Researcher: The target is peptide deformylase from an unclassified member of the Flavobacteriales, an enzyme that removes the formyl group from newly made proteins. Which site does the 64-residue minibinder cover?

Target sequence: MKLPIYIYGHPVLRKKCKIIDSSYPDLDNLITNMFDTMSGARGVGLAAPQVGLAIKLFLIDIHFIDEENNDEVFKFKRICINPEIIEKKETLQVRESEGCLSIPSLTGDVNRSNYIKVTYLDQNFKKCTEVLRGFSARVFQHEYDHLKGVLFIDYLSNEKRKMMKKKLKNIEKGKFEQLYPIVLKK

Starting binder: HGLTEEQFEEVYDTVRLFFYRQYMRGRHGKVTTQAILNFVIEQHPGLDPDDLEEALKEIIEILK

Modeller: It covers a hydrophobic patch formed by the target's F64, V73, F74 and F135, along with the charged strands and loops around it. The binder's first helix supplies much of the interface, helped by the following loop and the end of its third helix. All structures and outcomes here are computed predictions about that interface, not measurements.

Researcher: What does R21→N do in the binder's first helix?

Modeller: It is predicted to be strongly deleterious. R21 forms a salt bridge with the target's E96, whereas the shorter, uncharged asparagine finds no lasting partner. The binder's L17 also loses contact with E96, and its H28 loses a hydrogen bond to the target's R42, so the bridge may help position the wider interface. The starting design remains the current lead.

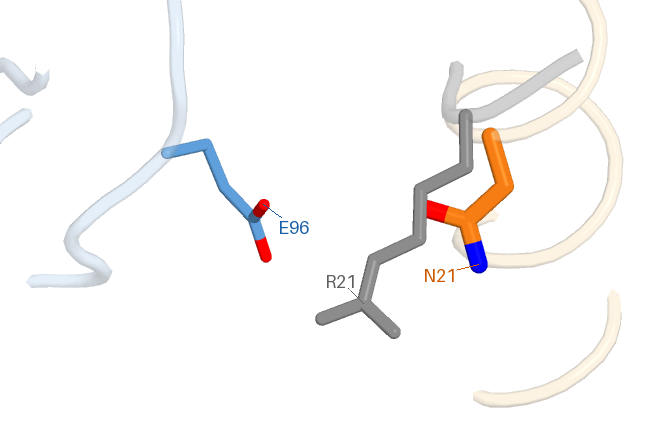
R21→N is shown with the old side chain in gray, the new one in orange and the target's E96 in blue. The close-ups each come from a single predicted structure, whose polar contacts are dashed; a bond that most other predictions lack is treated as absent in the text.

Researcher: And L17→F, one helical turn earlier?

Modeller: That is predicted to be highly deleterious too. Leucine rests against the target's E96, but with phenylalanine the binder has no reliable placement. The rigid ring may fit poorly where the branched leucine sits.

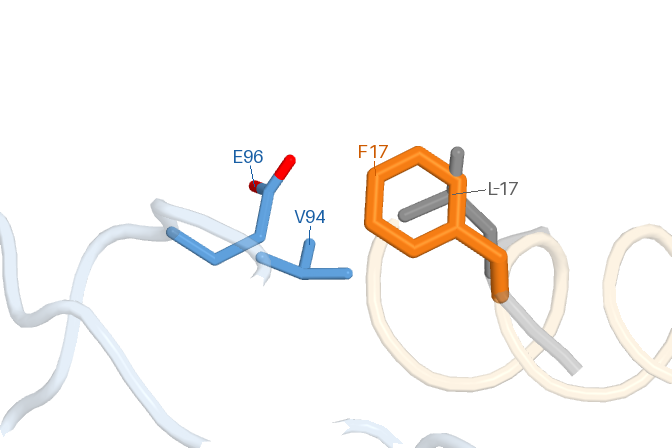
L17→F is shown beside the target's V94 and E96.

Researcher: What about Y23→M in the first helix together with T33→H in the second?

Modeller: The pair is predicted to be severely deleterious. Y23 lies against the target's V44 and F135, while T33 hydrogen-bonds to the target's D66 through both backbone and side chain. The variant's position is uncertain, and losing either the aromatic ring or the small hydroxyl side chain could be responsible.

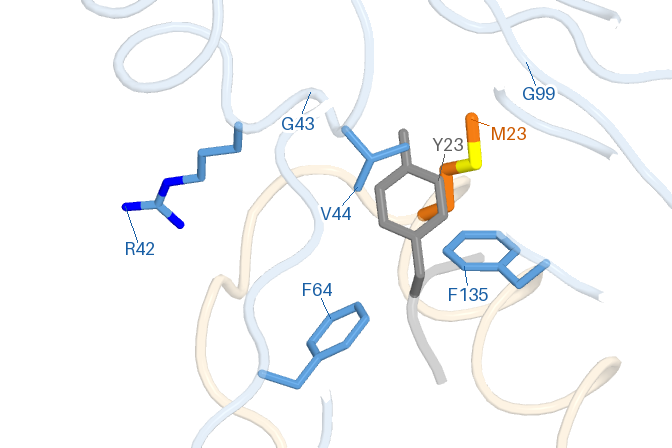
Y23→M is shown among the target's R42, V44, F64 and F135.

Researcher: How does Q22→A fare when paired with H28→E in the binder's loop?

Modeller: This step is predicted to be strongly deleterious. In the current lead, Q22 contacts the target's F64, and H28 both touches and hydrogen-bonds to the target's R42. No dependable arrangement emerges with both replaced, and this step cannot separate their effects.

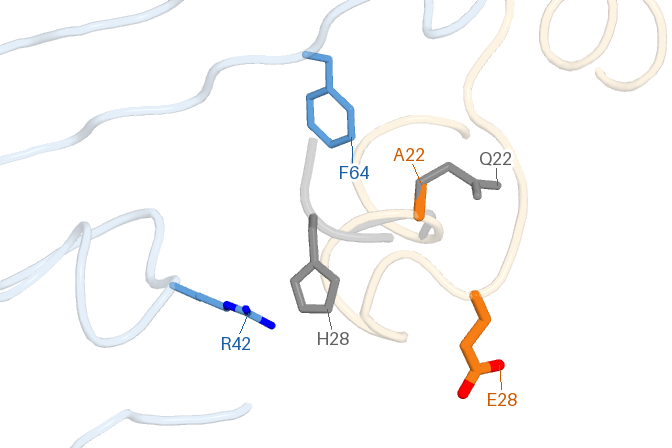
Q22→A and H28→E are laid onto the earlier design's pose, near the target's R42 and F64.

Researcher: What if only the histidine changes, as H28→S?

Modeller: Serine is predicted to be very deleterious, and leaves the complex poorly defined. It can form hydrogen bonds, but may not reproduce the way the histidine ring meets the target's R42.

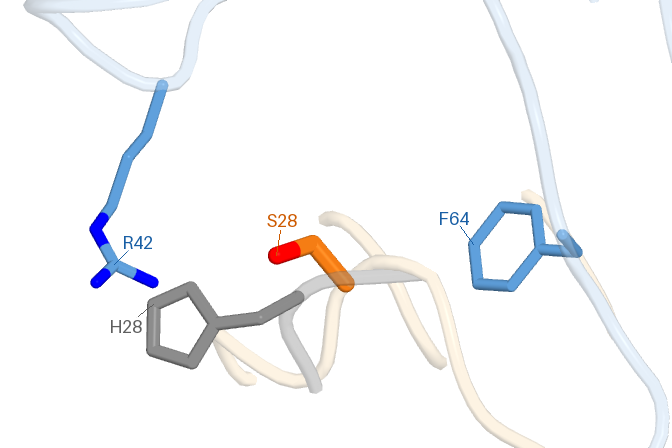
H28→S appears with the target's R42 and F64.

Researcher: Take Y20→S in the first helix with L63→Q in the third.

Modeller: Together they are predicted to be highly deleterious. Y20 nestles against the target's E96, F135 and R138 and hydrogen-bonds to its S97 backbone. L63 touches the target's F74 and shares a backbone hydrogen bond with its K75. The variant has no trustworthy placement, plausibly because both changes remove nonpolar surface, though neither can be singled out.

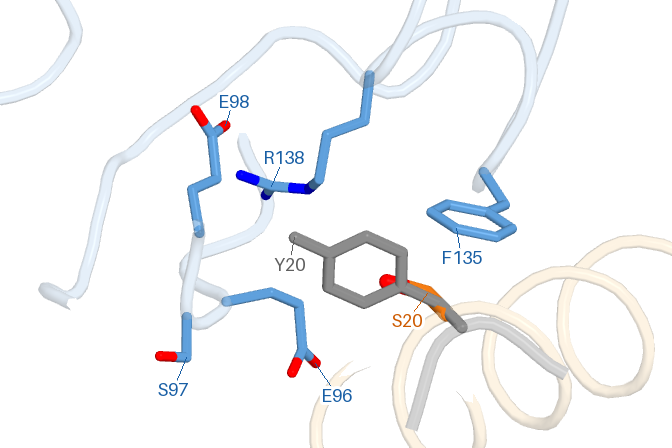
Y20→S is shown with the target's E96, S97, F135 and R138.

Researcher: What does H28→E do by itself?

Modeller: Even alone, it is predicted to be strongly deleterious. Glutamate might seem a natural partner for the target's positive R42, yet the binder finds no clear position. As with serine, the histidine's shape may be what is missing. This change could account for the earlier paired result, so the effect of Q22→A stays unknown.

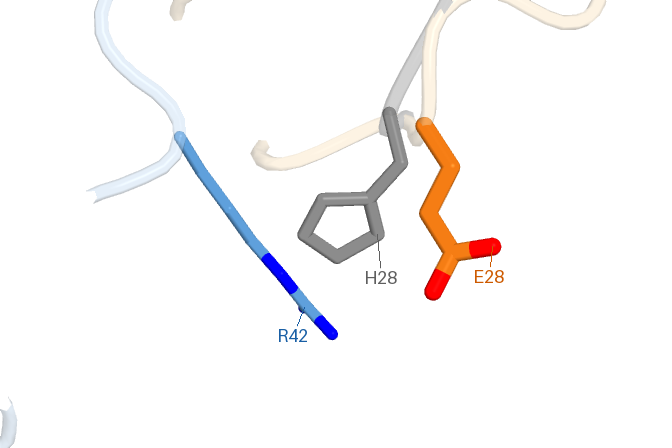
H28→E is shown next to the target's R42.

Researcher: And R21→L combined with T32→F in the loop?

Modeller: That combination is predicted to be severely deleterious. Leucine cannot make the salt bridge to the target's E96, and phenylalanine puts a large nonpolar ring where T32 meets the target's acidic E67 and E68. The new contacts are unresolved. The result fits a need for R21, but T32→F may contribute.

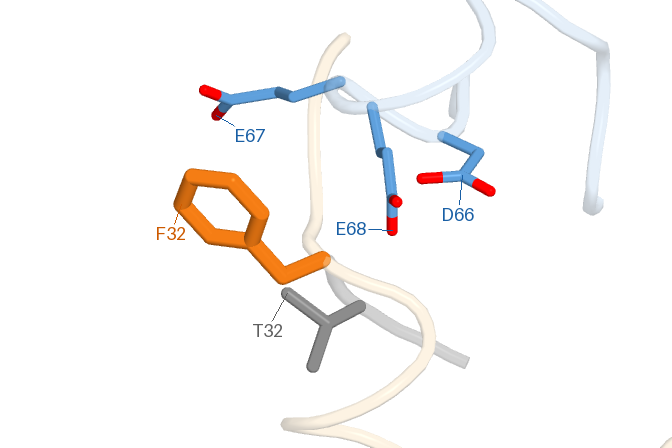
T32→F appears alongside the target's D66, E67 and E68.

Researcher: What happens with F19→Q in the first helix?

Modeller: It is predicted to be highly deleterious. F19 sits among the target's F64, V73, F74 and F135, and with glutamine the binder cannot be placed with confidence. A polar amide is probably a poor substitute for an aromatic ring in such oily surroundings.

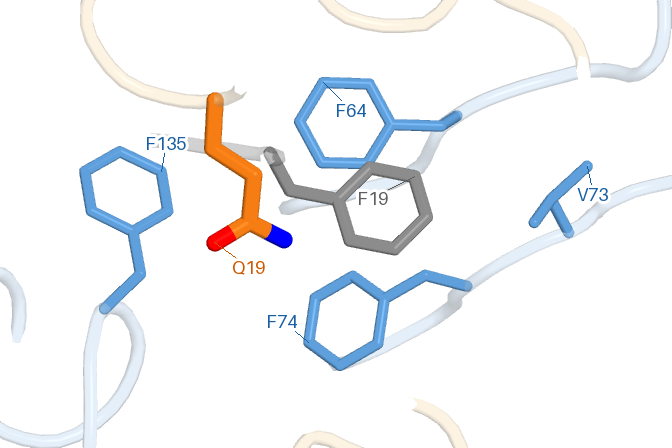
F19→Q is shown among the target's F64, V73, F74 and F135.

Researcher: How about exchanging one aromatic for another, Y20→W?

Modeller: Tryptophan is predicted to be strongly deleterious, with no settled binding arrangement. It is bulkier than tyrosine and lacks the hydroxyl that probably bonds to the target's S97 backbone. This spot seems to need tyrosine's particular combination of ring size and polar tip.

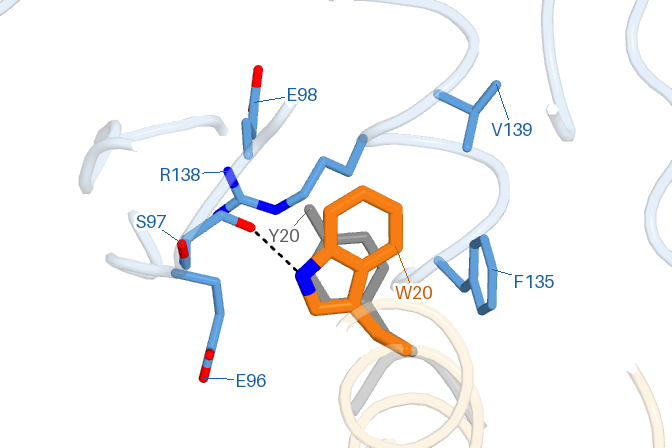
Y20→W is shown with the target's E96, S97, F135, R138 and V139.

Researcher: What does G29→W do in the loop?

Modeller: This change is predicted to be very deleterious. G29 makes a backbone hydrogen bond with the target's I65, while the variant's contacts cannot be established. Glycine allows backbone angles that other residues resist, so tryptophan may distort the loop or simply crowd it.

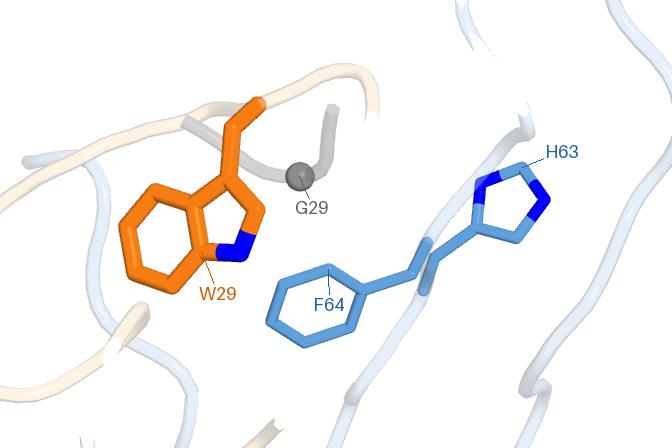
G29→W is laid onto the earlier design's pose, beside the target's H63 and F64.

Researcher: Suppose F19→A and Y23→W come together.

Modeller: They are predicted to be severely deleterious, and no convincing complex results. Both original rings touch the target's F135. Alanine probably leaves a gap at the hydrophobic patch, while tryptophan may crowd the target's V44, but their separate costs are unknown.

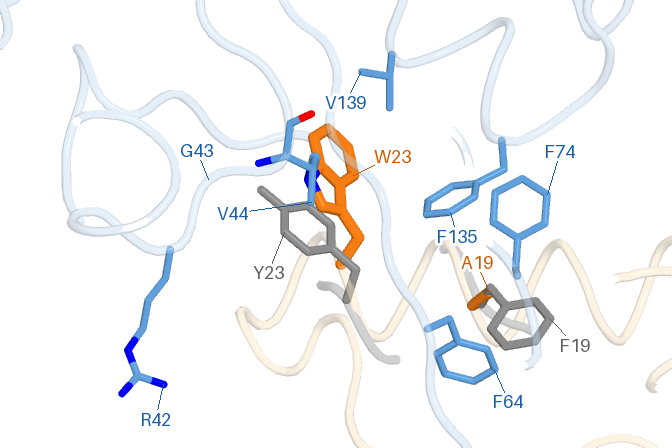
F19→A and Y23→W appear with the target's V44, F64, F74 and F135.

Researcher: And G29→P?

Modeller: Proline is predicted to be strongly deleterious, again leaving the binder's position in doubt. It restricts the backbone and has no amide hydrogen to donate, either of which could disturb pairing with the target's I65. Taken with tryptophan, it suggests that this loop relies on glycine's small size or flexibility.

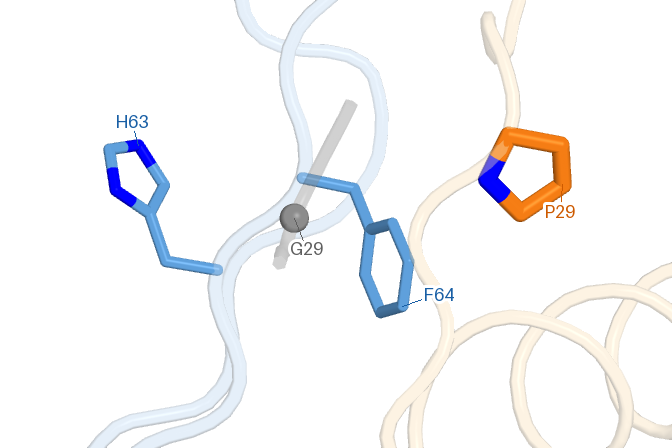
G29→P is laid onto the earlier design's pose, near the target's H63 and F64.

Researcher: Back in the first helix, what about L17→M?

Modeller: It is predicted to be highly deleterious. Methionine is hydrophobic and close to leucine in size, yet it gives no reliable placement. Leucine's contact with the target's E96 does not readily explain so large an effect.

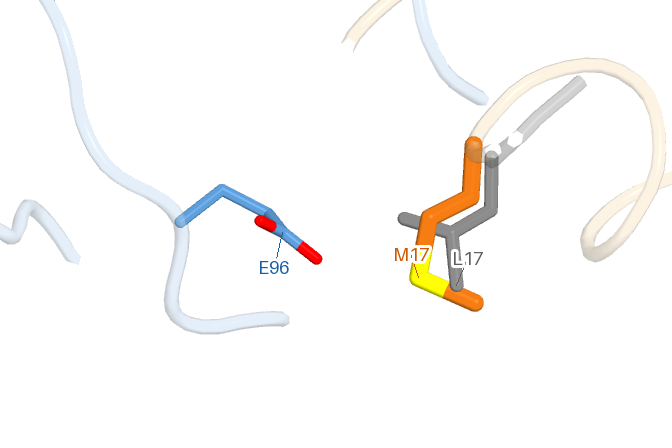
L17→M is shown beside the target's E96.

Researcher: How does L17→H compare with the current lead?

Modeller: Histidine is predicted to be deleterious, though less so than phenylalanine or methionine. It replaces leucine's packing with a hydrogen bond to the target's E96, but the binder's R21 loses its salt bridge to that same glutamate. The two side chains may compete for one partner, so a new bond need not be a net gain.

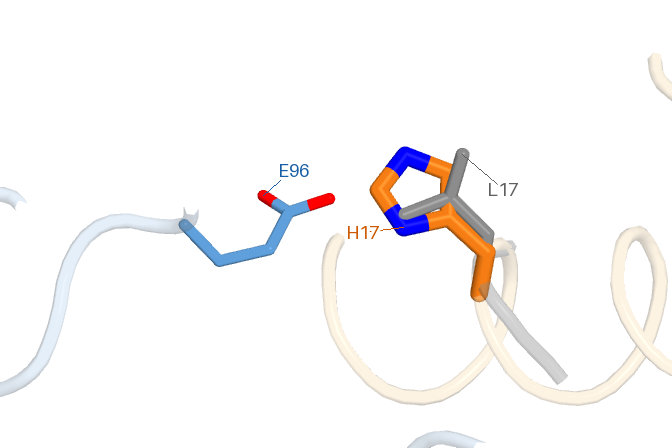
L17→H appears with the target's E96.

Researcher: What does R16→A do, one position earlier?

Modeller: It is predicted to be strongly beneficial. R16 lies against the target's R133 and G134, which brings two positive charges close together. Alanine only grazes the target's G134 and F135, and the binder's Y12 now settles against R133. Relief of the repulsion probably outweighs the lost packing. This variant becomes the current lead.

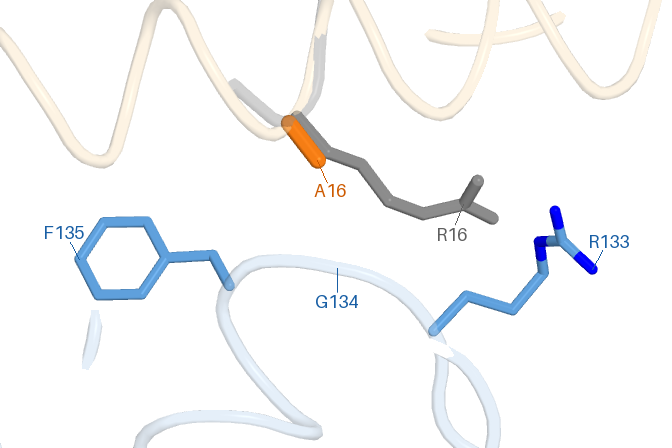
R16→A is shown with the target's R133, G134 and F135.

Researcher: From there, what about A16→N with G26→N in the loop?

Modeller: The pair is predicted to be beneficial. N16 sits against the target's G134 and hydrogen-bonds to its F135 backbone without restoring a positive charge. N26 brushes the target's S97, where glycine had no stable contact.

The loop's contacts also shift. The binder's V31 gains a hydrogen bond to the target's E67, but G29 and V31 lose their backbone bonds to the target's I65, and H28 stops resting on the target's R42. The new bond from N16 is a plausible source of the gain, although neither change is isolated. Both are carried into the current lead.

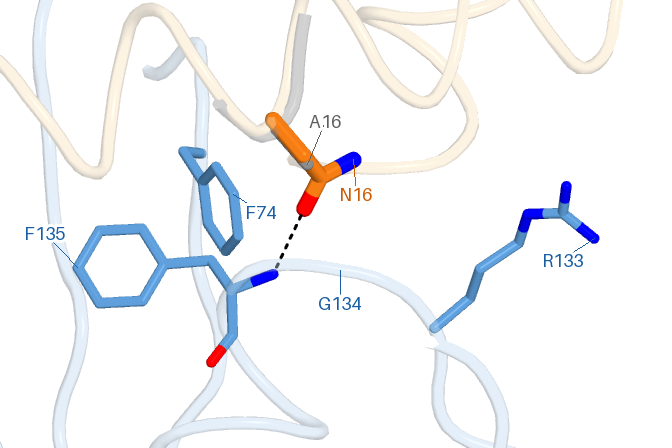
A16→N is shown among the target's F74, R133, G134 and F135.

Researcher: And R25→Q, in the same loop?

Modeller: That is predicted to be neutral. R25 sits near the target's similarly charged R42, while glutamine makes no persistent contact. The binder's G29 and V31 regain their backbone bonds to the target's I65, which K30 also touches, but V31 gives up its added bond to the target's E67. These contacts do not explain why removing a like charge brings no clear gain here. The current lead keeps R25.

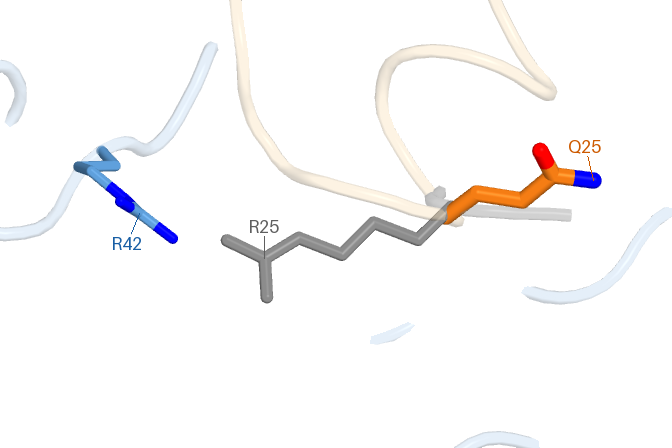
R25→Q appears next to the target's R42.

Researcher: Which design comes out best overall?

Modeller: The one carrying R16→N and G26→N relative to the start. Its predicted interface is confident and far more favorable than the original.

Final binder: HGLTEEQFEEVYDTVNLFFYRQYMRNRHGKVTTQAILNFVIEQHPGLDPDDLEEALKEIIEILK

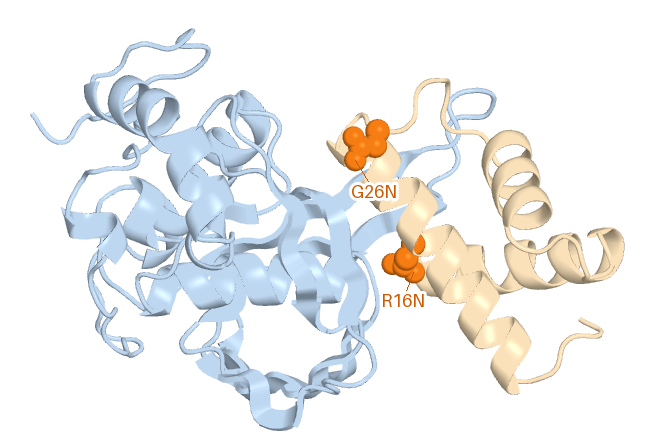
The whole final complex shows the target in pale blue and the binder in pale orange, with side chains that differ from the start as orange spheres.

Researcher: So what does this target want from a binder?

Modeller: The predictions favor an aromatic face on the binder's first helix, with F19 in the hydrophobic patch and Y20 reaching the target's S97 backbone. Y23 packs alongside them, though its replacements occur only in pairs. At the target's E96, they favor leucine at binder position 17 and a positive arginine at 21. Position 16 does better with a smaller, uncharged residue, and in the final model the target's nearby R133 meets the binder's Y12 and forms a salt bridge with its D13.

In the loop, H28 and G29 are favored over every replacement tried in the starting design, although neither keeps a steady target contact in the final one. The binder's V31, T32 and T33 lie along the target's acidic loop, while its I60, L63 and K64 cover the strand around the target's V73 and F74. Their individual side-chain needs remain unsettled.

The predictions argue against placing a positive charge beside the target's R133, disrupting the salt bridge to its E96, or putting a polar residue into its hydrophobic patch. They also disfavor seemingly mild swaps at binder positions 17 and 20, where exact shape appears to matter as much as chemical class.